Student: The target is a transferase from Enterococcus: MGSSERIKIGNNVFIGMKSRILKGVHIGNNVVIGANSLVNKDVSDDCVVAGNLAKVIMSLDEYYKKINNMKNP

The starting antibody Fv is: VH: QVQLVQSGAEVKKPGASVKVSCKASGYTITDYPMNWMRQAPGQGLEWMGWIFQKYGEITYADKFQGRVTFTLDTSISTAYMELSRLRSDDTAVYYCARDVFTADGYRLDKWGQGTLVTVSS VL: DVVMTQSPLSLPVTLGQPASISCRSSQSVLFEGVGTLLHWYLQKPGQSPQLLIYLVSNRYWGVPDRFSGSGSGTDFTLKISRVEAEDVGVYYCMQDLNLPTTFGQGTKLEIK

Predicted starting complex, target first:
């Protein structure tokens, strides 16, 4: 158990509204967490996670491509 | 072309284990999740879980937790599903399916041909 | 678990006539910014399932335009404008936002 129950969050992380990150979870760099997610495991760099419980949905690069496609259909 | 080719049919006794293989060609199997489903005779599809090696994720559906193991052998581009302590109600066709989700979308876009596992005395 | 409920479970159709299959999810499967993670599959007799429609309304590669999907919230529909013999099989809706991934019970489409 120890003192490692802190949440650690890397650089360039977006956390959607009403999401929860449990104690001891480490979030990597360049991560999007979708709204209303429950994150109970560490999250690797460069991805998008969502859901309760959260899972990787797609890579961050593909997410940015999708957002751009929605603006320029 | 992307293909998923599964191992052949198996007949097992209760209490035994089975290991189904799923050989991928046409893409790198670590880049996308591999899902496992099963379908009992005359029944619908049931999700067993997935392995996404790129992000170090393995999830087993609760029903199978403790009895199923997913592995990859990347040197031969093959995924494995092992189900232990088999029961007669594990008789089903087992499928692997690639999970691709890009900006354009998709999901389980390529499926293996299925592997019949029959569990009987 | 998100429960996916299809109706009808059995759908006999005359060749050339339209068909409609309903799917309801027990909760929203919307990921804002990405879409509603609701998809449709067809399992033809003796075959493995194949992707038809993804994200509610998008046809997968090679799927004829007589297939269309629609819906919002928790209510979704797959339509076939003119049923052909090759459309026979079992249709499944699926959600994959929330673990576990879940399928509807299936709708068996047959030519009468």
């Amino acid at each position: 158990m120890g003192s490692s129950e802190r949440i650690k969050i890397g650089n360039n992380v977006f956390i959607g509204m009403k999401s929860r990150i449990l104690k001891g979870v480490h979030i990597g760099n360049n991560v999007v967490i979708g709204a209303n997610s429950l994150v109970n495991k560490d999250v690797s760099d460069d991805c998008v996670v969502a859901g309760n419980l959260a899972k990787v949905i797609m890579s961050l690069d593909e997410y940015y491509k999708k957002i751009n496609n929605m603006k320029n259909p | 072309q992307v293909q998923l080719v599964q191992s052949g049919a198996e007949v097992k006794k209760p209490g035994a284990s089975v290991k189904v293989s799923c050989k991928a060609s046409g893409y790198t199997i670590t880049d996308y999740p591999m899902n496992w489903m099963r379908q009992a005779p005359g029944q619908g599809l049931e999700w067993m879980g997935w392995i996404f090696q790129k992000y170090g994720e393995i999830t087993y559906a609760d029903k199978f937790q403790g009895r199923v193991t997913f592995t990859l052998d990347t040197s031969i581009s093959t995924a494995y599903m092992e189900l232990s302590r088999l029961r007669s109600d594990d008789t089903a066709v087992y499928y692997c399916a690639r999970d691709v989700f890009t900006a354009d979308g998709y999901r389980l876009d390529k499926w293996g041909q299925g592997t019949l596992v029959t569990v009987s005395s | 678990d998100v429960v996916m409920t299809q109706s009808p479970l059995s759908l006999p159709v005359t060749l050339g006539q339209p068909a409609s299959i309903s799917c309801r999810s027990s909760q929203s499967v919307l990921f804002e910014g990405v879409g509603t993670l609701l998809h449709w599959y067809l399992q033809k007799p003796g075959q493995s399932p194949q992707l038809l429609i993804y994200l509610v309304s998008n046809r997968y590669w090679g799927v004829p335009d007589r297939f269309s999907g629609s819906g919002s919230g928790t209510d979704f529909t797959l339509k076939i404008s003119r049923v052909e013999a090759e459309d026979v099989g079992v249709y499944y809706c699926m959600q994959d936002l929330n673990l576990p991934t879940t399928f509807g019970q299936g709708t068996k489409l047959e030519i009468k």

Tutor: Every structure and binding effect here is computed rather than measured.

Student: Numbering sequentially along the heavy chain (HC) and light chain (LC), take LC G to P at position 33, L to V at 55, D to K at 96 and L to Q at 97. Would this variant bind less well than the start?

Tutor: Yes, far less well in the prediction, so the start remains the incumbent. No reliable pose emerges. The backbone of LC D96 originally hydrogen-bonds to target K55, so a lysine there may bring charge repulsion.

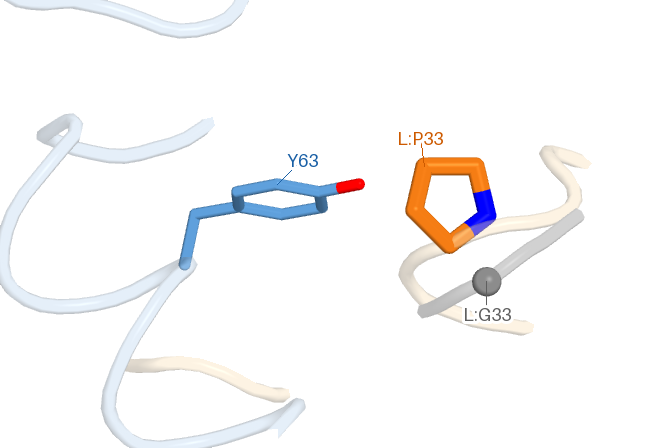
LC G to P at position 33 near target Y63, with old side chains gray, new ones orange and target residues blue. In every panel, a dashed line is a polar contact in that particular model; only those that persist from model to model count as bonds in the text.

Student: Will HC Y to F at position 55 and A to S at 103, with LC N to E at 98 and L to W at 99, engage the target more strongly?

Tutor: No, predicted binding is far weaker, and the pose is uncertain. HC Y55 lies against target S44, C47 and V56 and hydrogen-bonds to the D46 backbone. Phenylalanine lacks its hydroxyl, one possible cost among four substitutions.

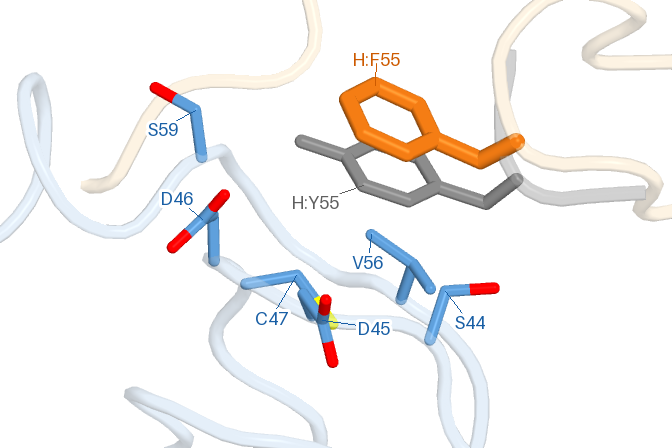
HC Y to F at position 55, overlaid on the earlier pose near target S44, D46 and V56.

Student: Do HC T to K at position 102 and D to F at 104, with LC L to F at 37, strengthen or weaken binding?

Tutor: They are predicted to weaken it. In the incumbent, HC T102 touches target E62 and LC L37 touches target I57. Without a dependable new pose, the cause is unclear.

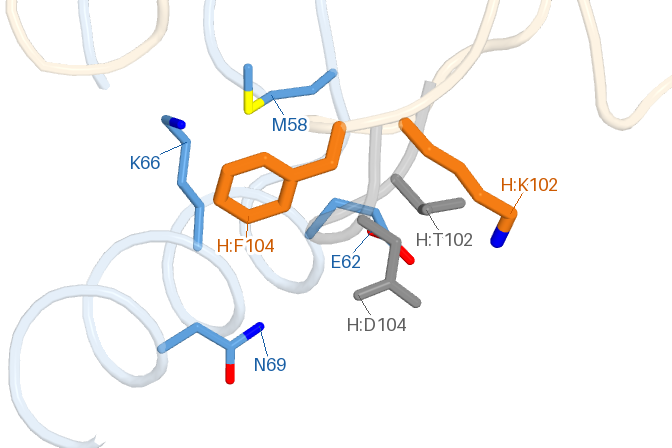
HC T to K at position 102 and D to F at 104, near target E62 and K66.

Student: Is weaker binding expected from HC W to D at position 50, T to H at 102 and A to M at 103, with LC T to E at 101?

Tutor: Yes, much weaker binding is predicted. HC W50 rests against target K55, which LC T101 grazes. Acids might seem suited to that lysine, but this combination cannot be placed reliably.

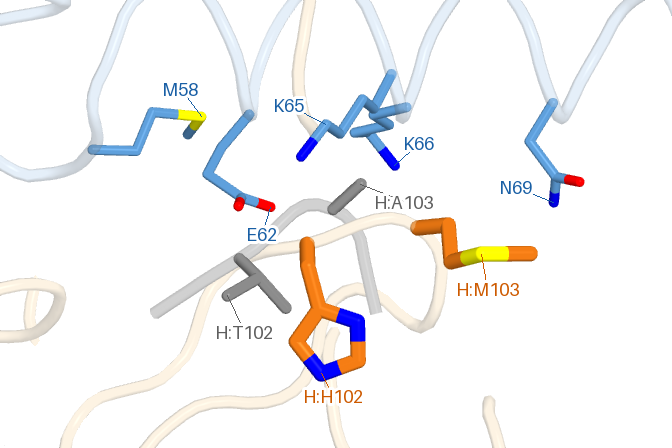
HC A to M at position 103 and T to H at 102, near target E62, K65 and K66.

Student: Are HC M to I at position 34 and F to M at 101, with LC V to I at 34, an upgrade or a downgrade?

Tutor: Neither; they model as a sideways move, and the incumbent stays. HC M101 adds target V56 to its contacts, and LC I34 adds target M58. These hydrophobic swaps seem tolerated without being useful.

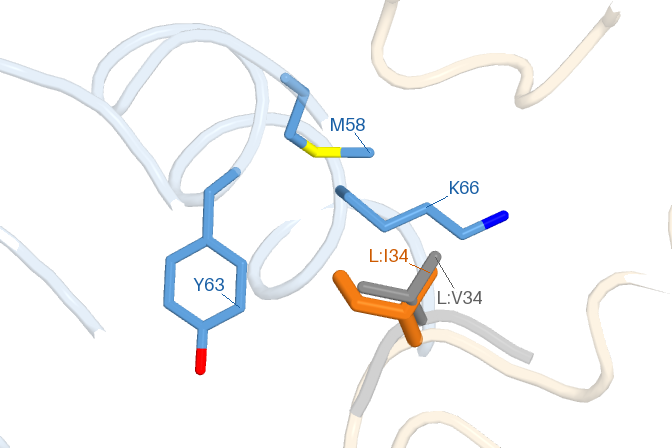
LC V to I at position 34, near target M58, Y63 and K66.

Student: Do HC Y to K at position 55 and A to E at 103, with LC G to W at 33, leave affinity intact?

Tutor: No, predicted affinity drops sharply, with no trustworthy pose. Losing the HC Y55 ring may cost packing, and tryptophan may crowd target K66 and M70, which LC G33 only brushes.

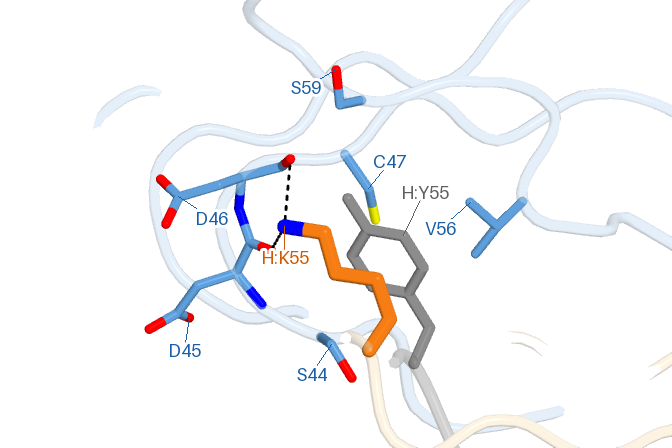
HC Y to K at position 55, near target S44, D46 and V56.

Student: Would a variant with HC Y to F at position 55, F to I at 101 and A to Q at 103, plus LC L to W at 97, bind less well?

Tutor: Yes, far less well as modelled. Its placement is unresolved, but it again removes the HC Y55 hydroxyl, and it adds bulk where LC L97 meets target A50.

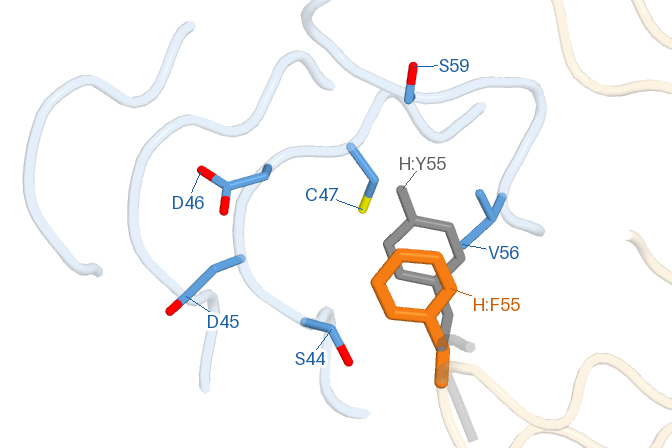
HC Y to F at position 55, overlaid on the earlier pose near target D46 and C47.

Student: Will HC F to T at position 101, with LC L to Y at 97 and N to S at 98, give a stronger grip?

Tutor: No, a far weaker one is predicted, with no clear pose. Serine may be too short to keep the hydrogen bond from LC N98 to the target N52 backbone.

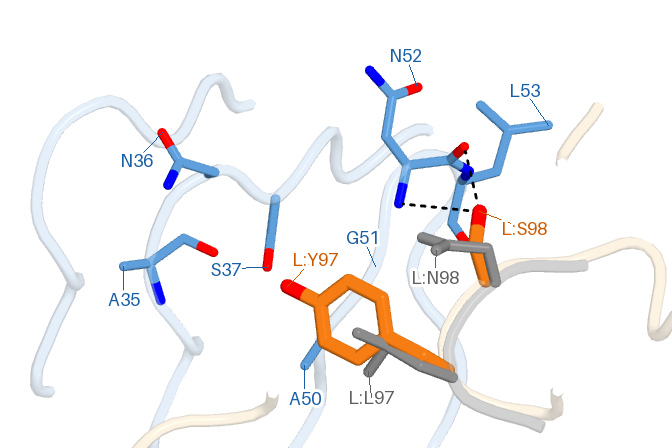
LC L to Y at position 97 and N to S at 98, near target A50 and N52.

Student: Do HC A to W at position 103 and LC F to V at 31 strengthen or weaken binding?

Tutor: They are predicted to weaken it. HC W103 reaches target N69 but loses a backbone hydrogen bond to K66. LC V31 keeps target A50 and I57 but gives up G34 and V48, suggesting that valine underfills this patch.

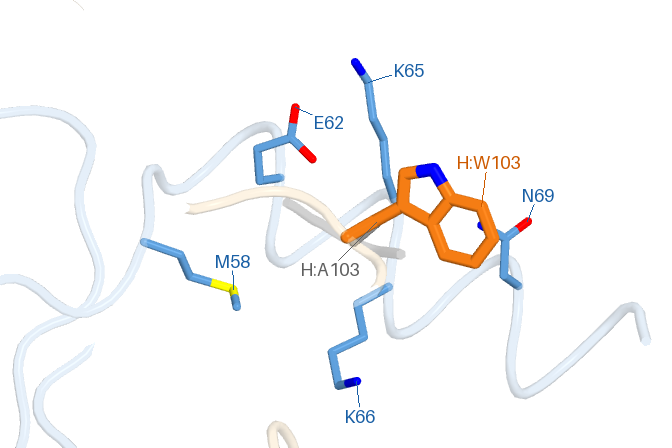
HC A to W at position 103, near target E62, K66 and N69.

Student: Is weaker binding expected from HC F to S at position 101, with LC L to F at 37, N to H at 98 and L to T at 99?

Tutor: No, better binding is expected, and this becomes the incumbent. LC T99 trades packing against target K55 for L53, hydrogen-bonding to its backbone through both main chain and side chain. LC H98 keeps the bond to target N52, and LC F37 still meets target I57. The new bonds may outweigh the lost HC F101 packing and the lost bond from HC E57 to target V56.

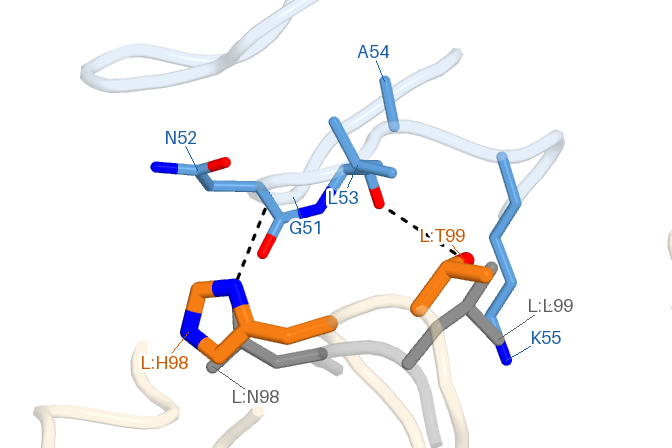
LC L to T at position 99 and N to H at 98, near target N52, L53 and K55.

Student: Are HC T to K at position 102 and D to F at 104 now an upgrade or a downgrade?

Tutor: A predicted downgrade. HC F104 gains contact with target M58 and K66, but HC K102 makes no lasting contact despite target E62 nearby. Added positive charge may suit this lysine-bearing helix poorly.

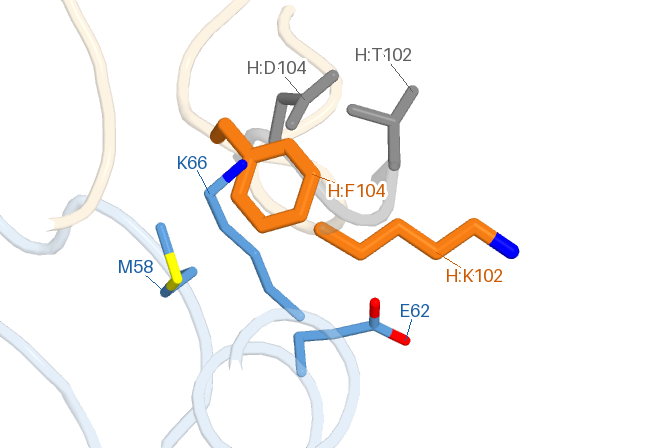
HC D to F at position 104 and T to K at 102, near target M58, E62 and K66.

Student: Do HC W to I at position 50 and G to S at 56 leave affinity unchanged?

Tutor: No, predicted affinity increases, and both carry forward. HC I50 lets go of target K55, while HC S56 grazes target S44. The benefit may be indirect: HC E57 now lies against target K55 and regains its V56 bond, and the LC L97 backbone bonds to target K55.

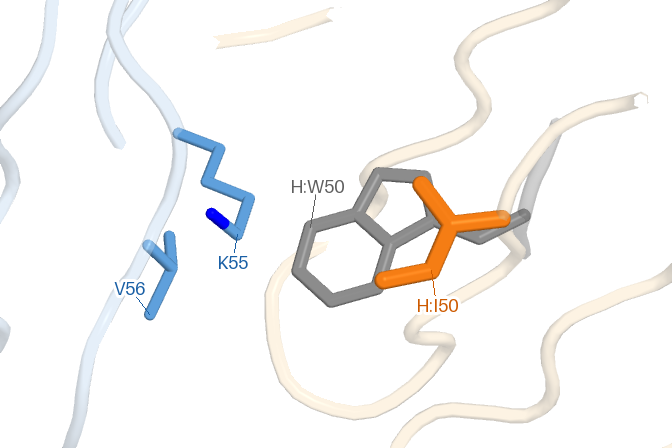
HC W to I at position 50, near target K55 and V56.

Student: Would HC E to T at position 57, with LC F to I at 31, V to Y at 34 and H to Y at 98, bind less well?

Tutor: Yes, far less well by prediction, and no convincing pose forms. Threonine may not reach the target V56 backbone as HC E57 does, and the broad LC F31 ring is gone.

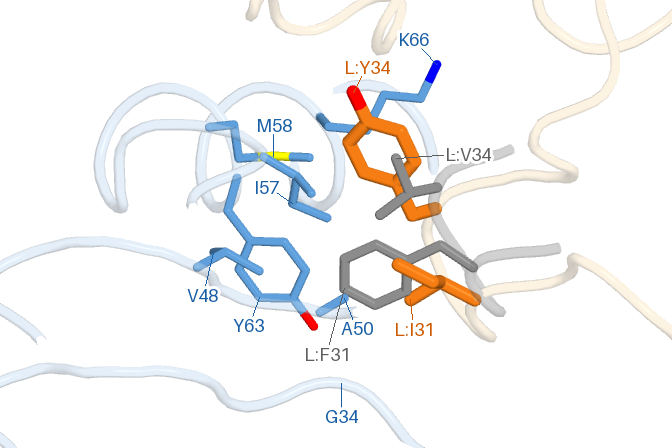
LC F to I at position 31 and V to Y at 34, near target V48, I57 and Y63.

Student: Will HC I to W at position 50, T to K at 102 and D to F at 104 engage the target more strongly?

Tutor: No, much less strongly in the model. HC W50 regains target K55 and HC F104 meets target E62 and K66, but the HC A103 backbone loses its bonds to both helix residues. The extra packing apparently cannot replace them.

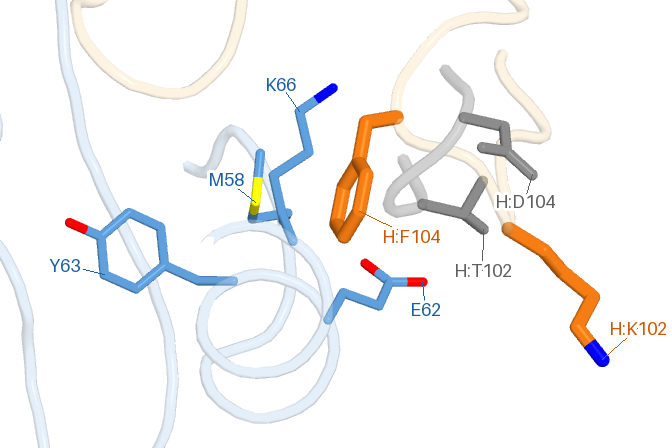
HC D to F at position 104 and T to K at 102, near target E62, Y63 and K66.

Student: Do LC F to R at position 31, G to D at 33, H to Y at 98 and T to R at 99 strengthen or weaken binding?

Tutor: They are predicted to weaken it greatly, leaving the pose in doubt. Arginine probably suits neither the hydrophobic patch under LC F31 nor the close fit of LC T99 against target L53.

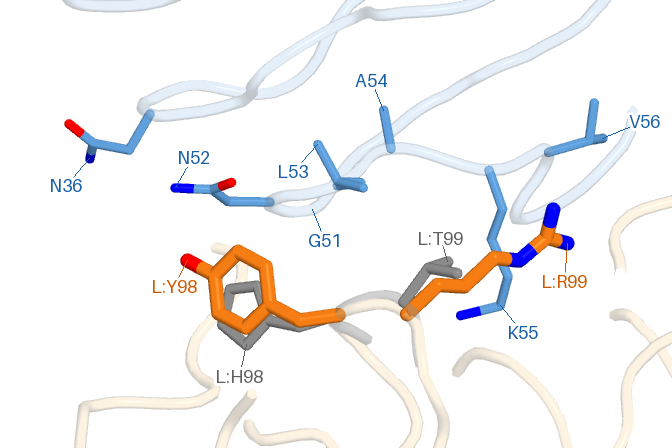
LC T to R at position 99 and H to Y at 98, overlaid on the earlier pose near target N52 and L53.

Student: Is weaker binding expected from HC I to W at position 50, D to H at 99 and R to Y at 107?

Tutor: No, better binding is predicted, making this the incumbent. HC W50 again rests against target K55, though LC L97 loses its bond there. Neither HC H99 nor HC Y107 steadily touches the target, so contacts explain little. Removing an arginine may ease repulsion near target K55.

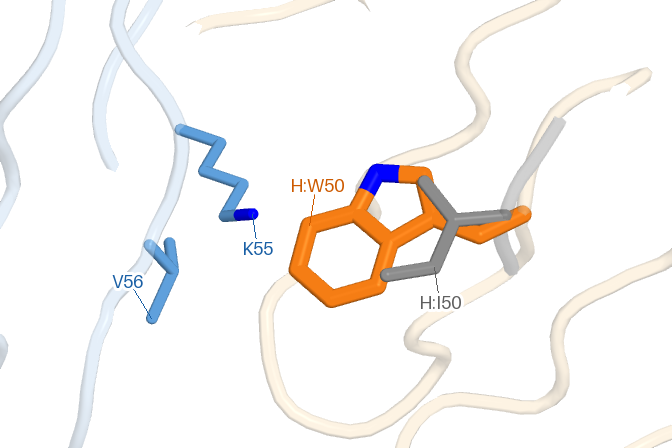
HC I to W at position 50, near target K55 and V56.

Student: Are HC S to M at position 101 and LC T to G at 99 an upgrade or a downgrade?

Tutor: A computed downgrade. Both remove a hydroxyl that bonds to target backbone, from HC S101 to I57 and from LC T99 to L53. HC E57 also loses its bond to target V56. Methionine's packing and new bonds elsewhere seem not to compensate.

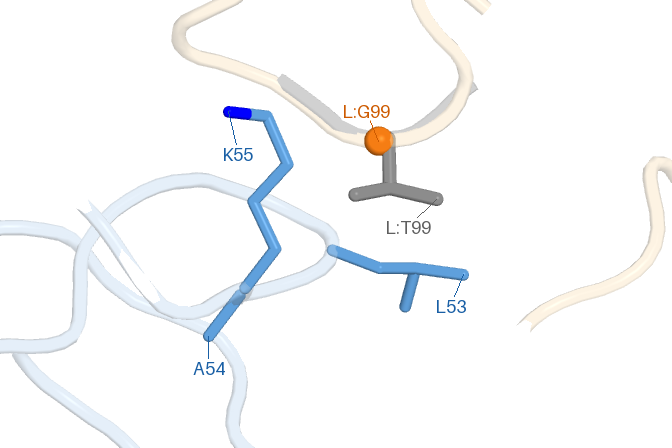
LC T to G at position 99, near target L53, A54 and K55.

Student: Does HC Y to L at position 55, with LC V to I at 34, H to Y at 98 and T to E at 101, leave affinity intact?

Tutor: No, predicted affinity falls steeply. LC E101 gains a salt bridge to target K55, but HC L55 loses target S44 and C47, and LC Y98 loses the bond to target N52. HC E57 and HC A103 also shed hydrogen bonds, and together these losses probably dominate.

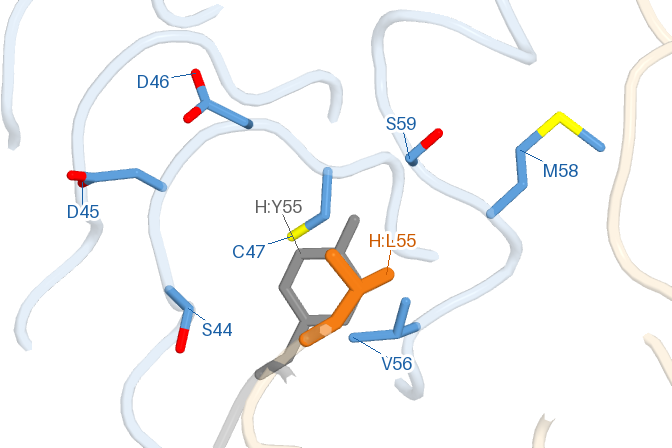
HC Y to L at position 55, near target S44, C47 and V56.

Student: Which design is best overall?

Tutor: The incumbent, predicted to bind far better than the start, with a confidently modelled interface. It carries HC S56, H99, S101 and Y107, and LC F37, H98 and T99: VH: QVQLVQSGAEVKKPGASVKVSCKASGYTITDYPMNWMRQAPGQGLEWMGWIFQKYSEITYADKFQGRVTFTLDTSISTAYMELSRLRSDDTAVYYCARHVSTADGYYLDKWGQGTLVTVSS VL: DVVMTQSPLSLPVTLGQPASISCRSSQSVLFEGVGTFLHWYLQKPGQSPQLLIYLVSNRYWGVPDRFSGSGSGTDFTLKISRVEAEDVGVYYCMQDLHTPTTFGQGTKLEIK

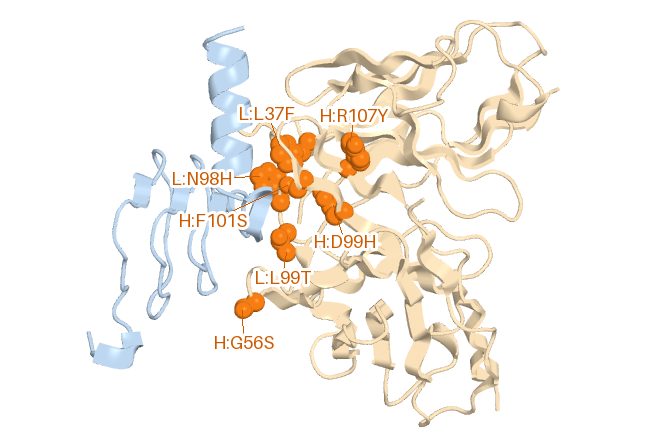
The final complex, with the target pale blue, the binder pale orange and side chains that differ from the start as orange spheres.

Student: What does this target want from a binder?

Tutor: The predictions favor polar side chains that bond to its backbone: LC H98 to target N52, LC T99 to L53, HC E57 to V56 and HC S101 to I57. They also favor aromatic rings, with HC Y55 against target S44, C47 and V56, and LC F31 over target V48, A50 and I57. A small HC A103 seems to suit the helix, bonding through its backbone to target E62 and K66, while HC position 50 accepts tryptophan or isoleucine.

Because the substitutions come in groups, individual roles remain inferences. Still, the predictions argue against replacing HC Y55 or LC F31, enlarging HC A103, pairing HC K102 with F104, putting tyrosine at LC position 98, or gaining contacts at the expense of those backbone hydrogen bonds.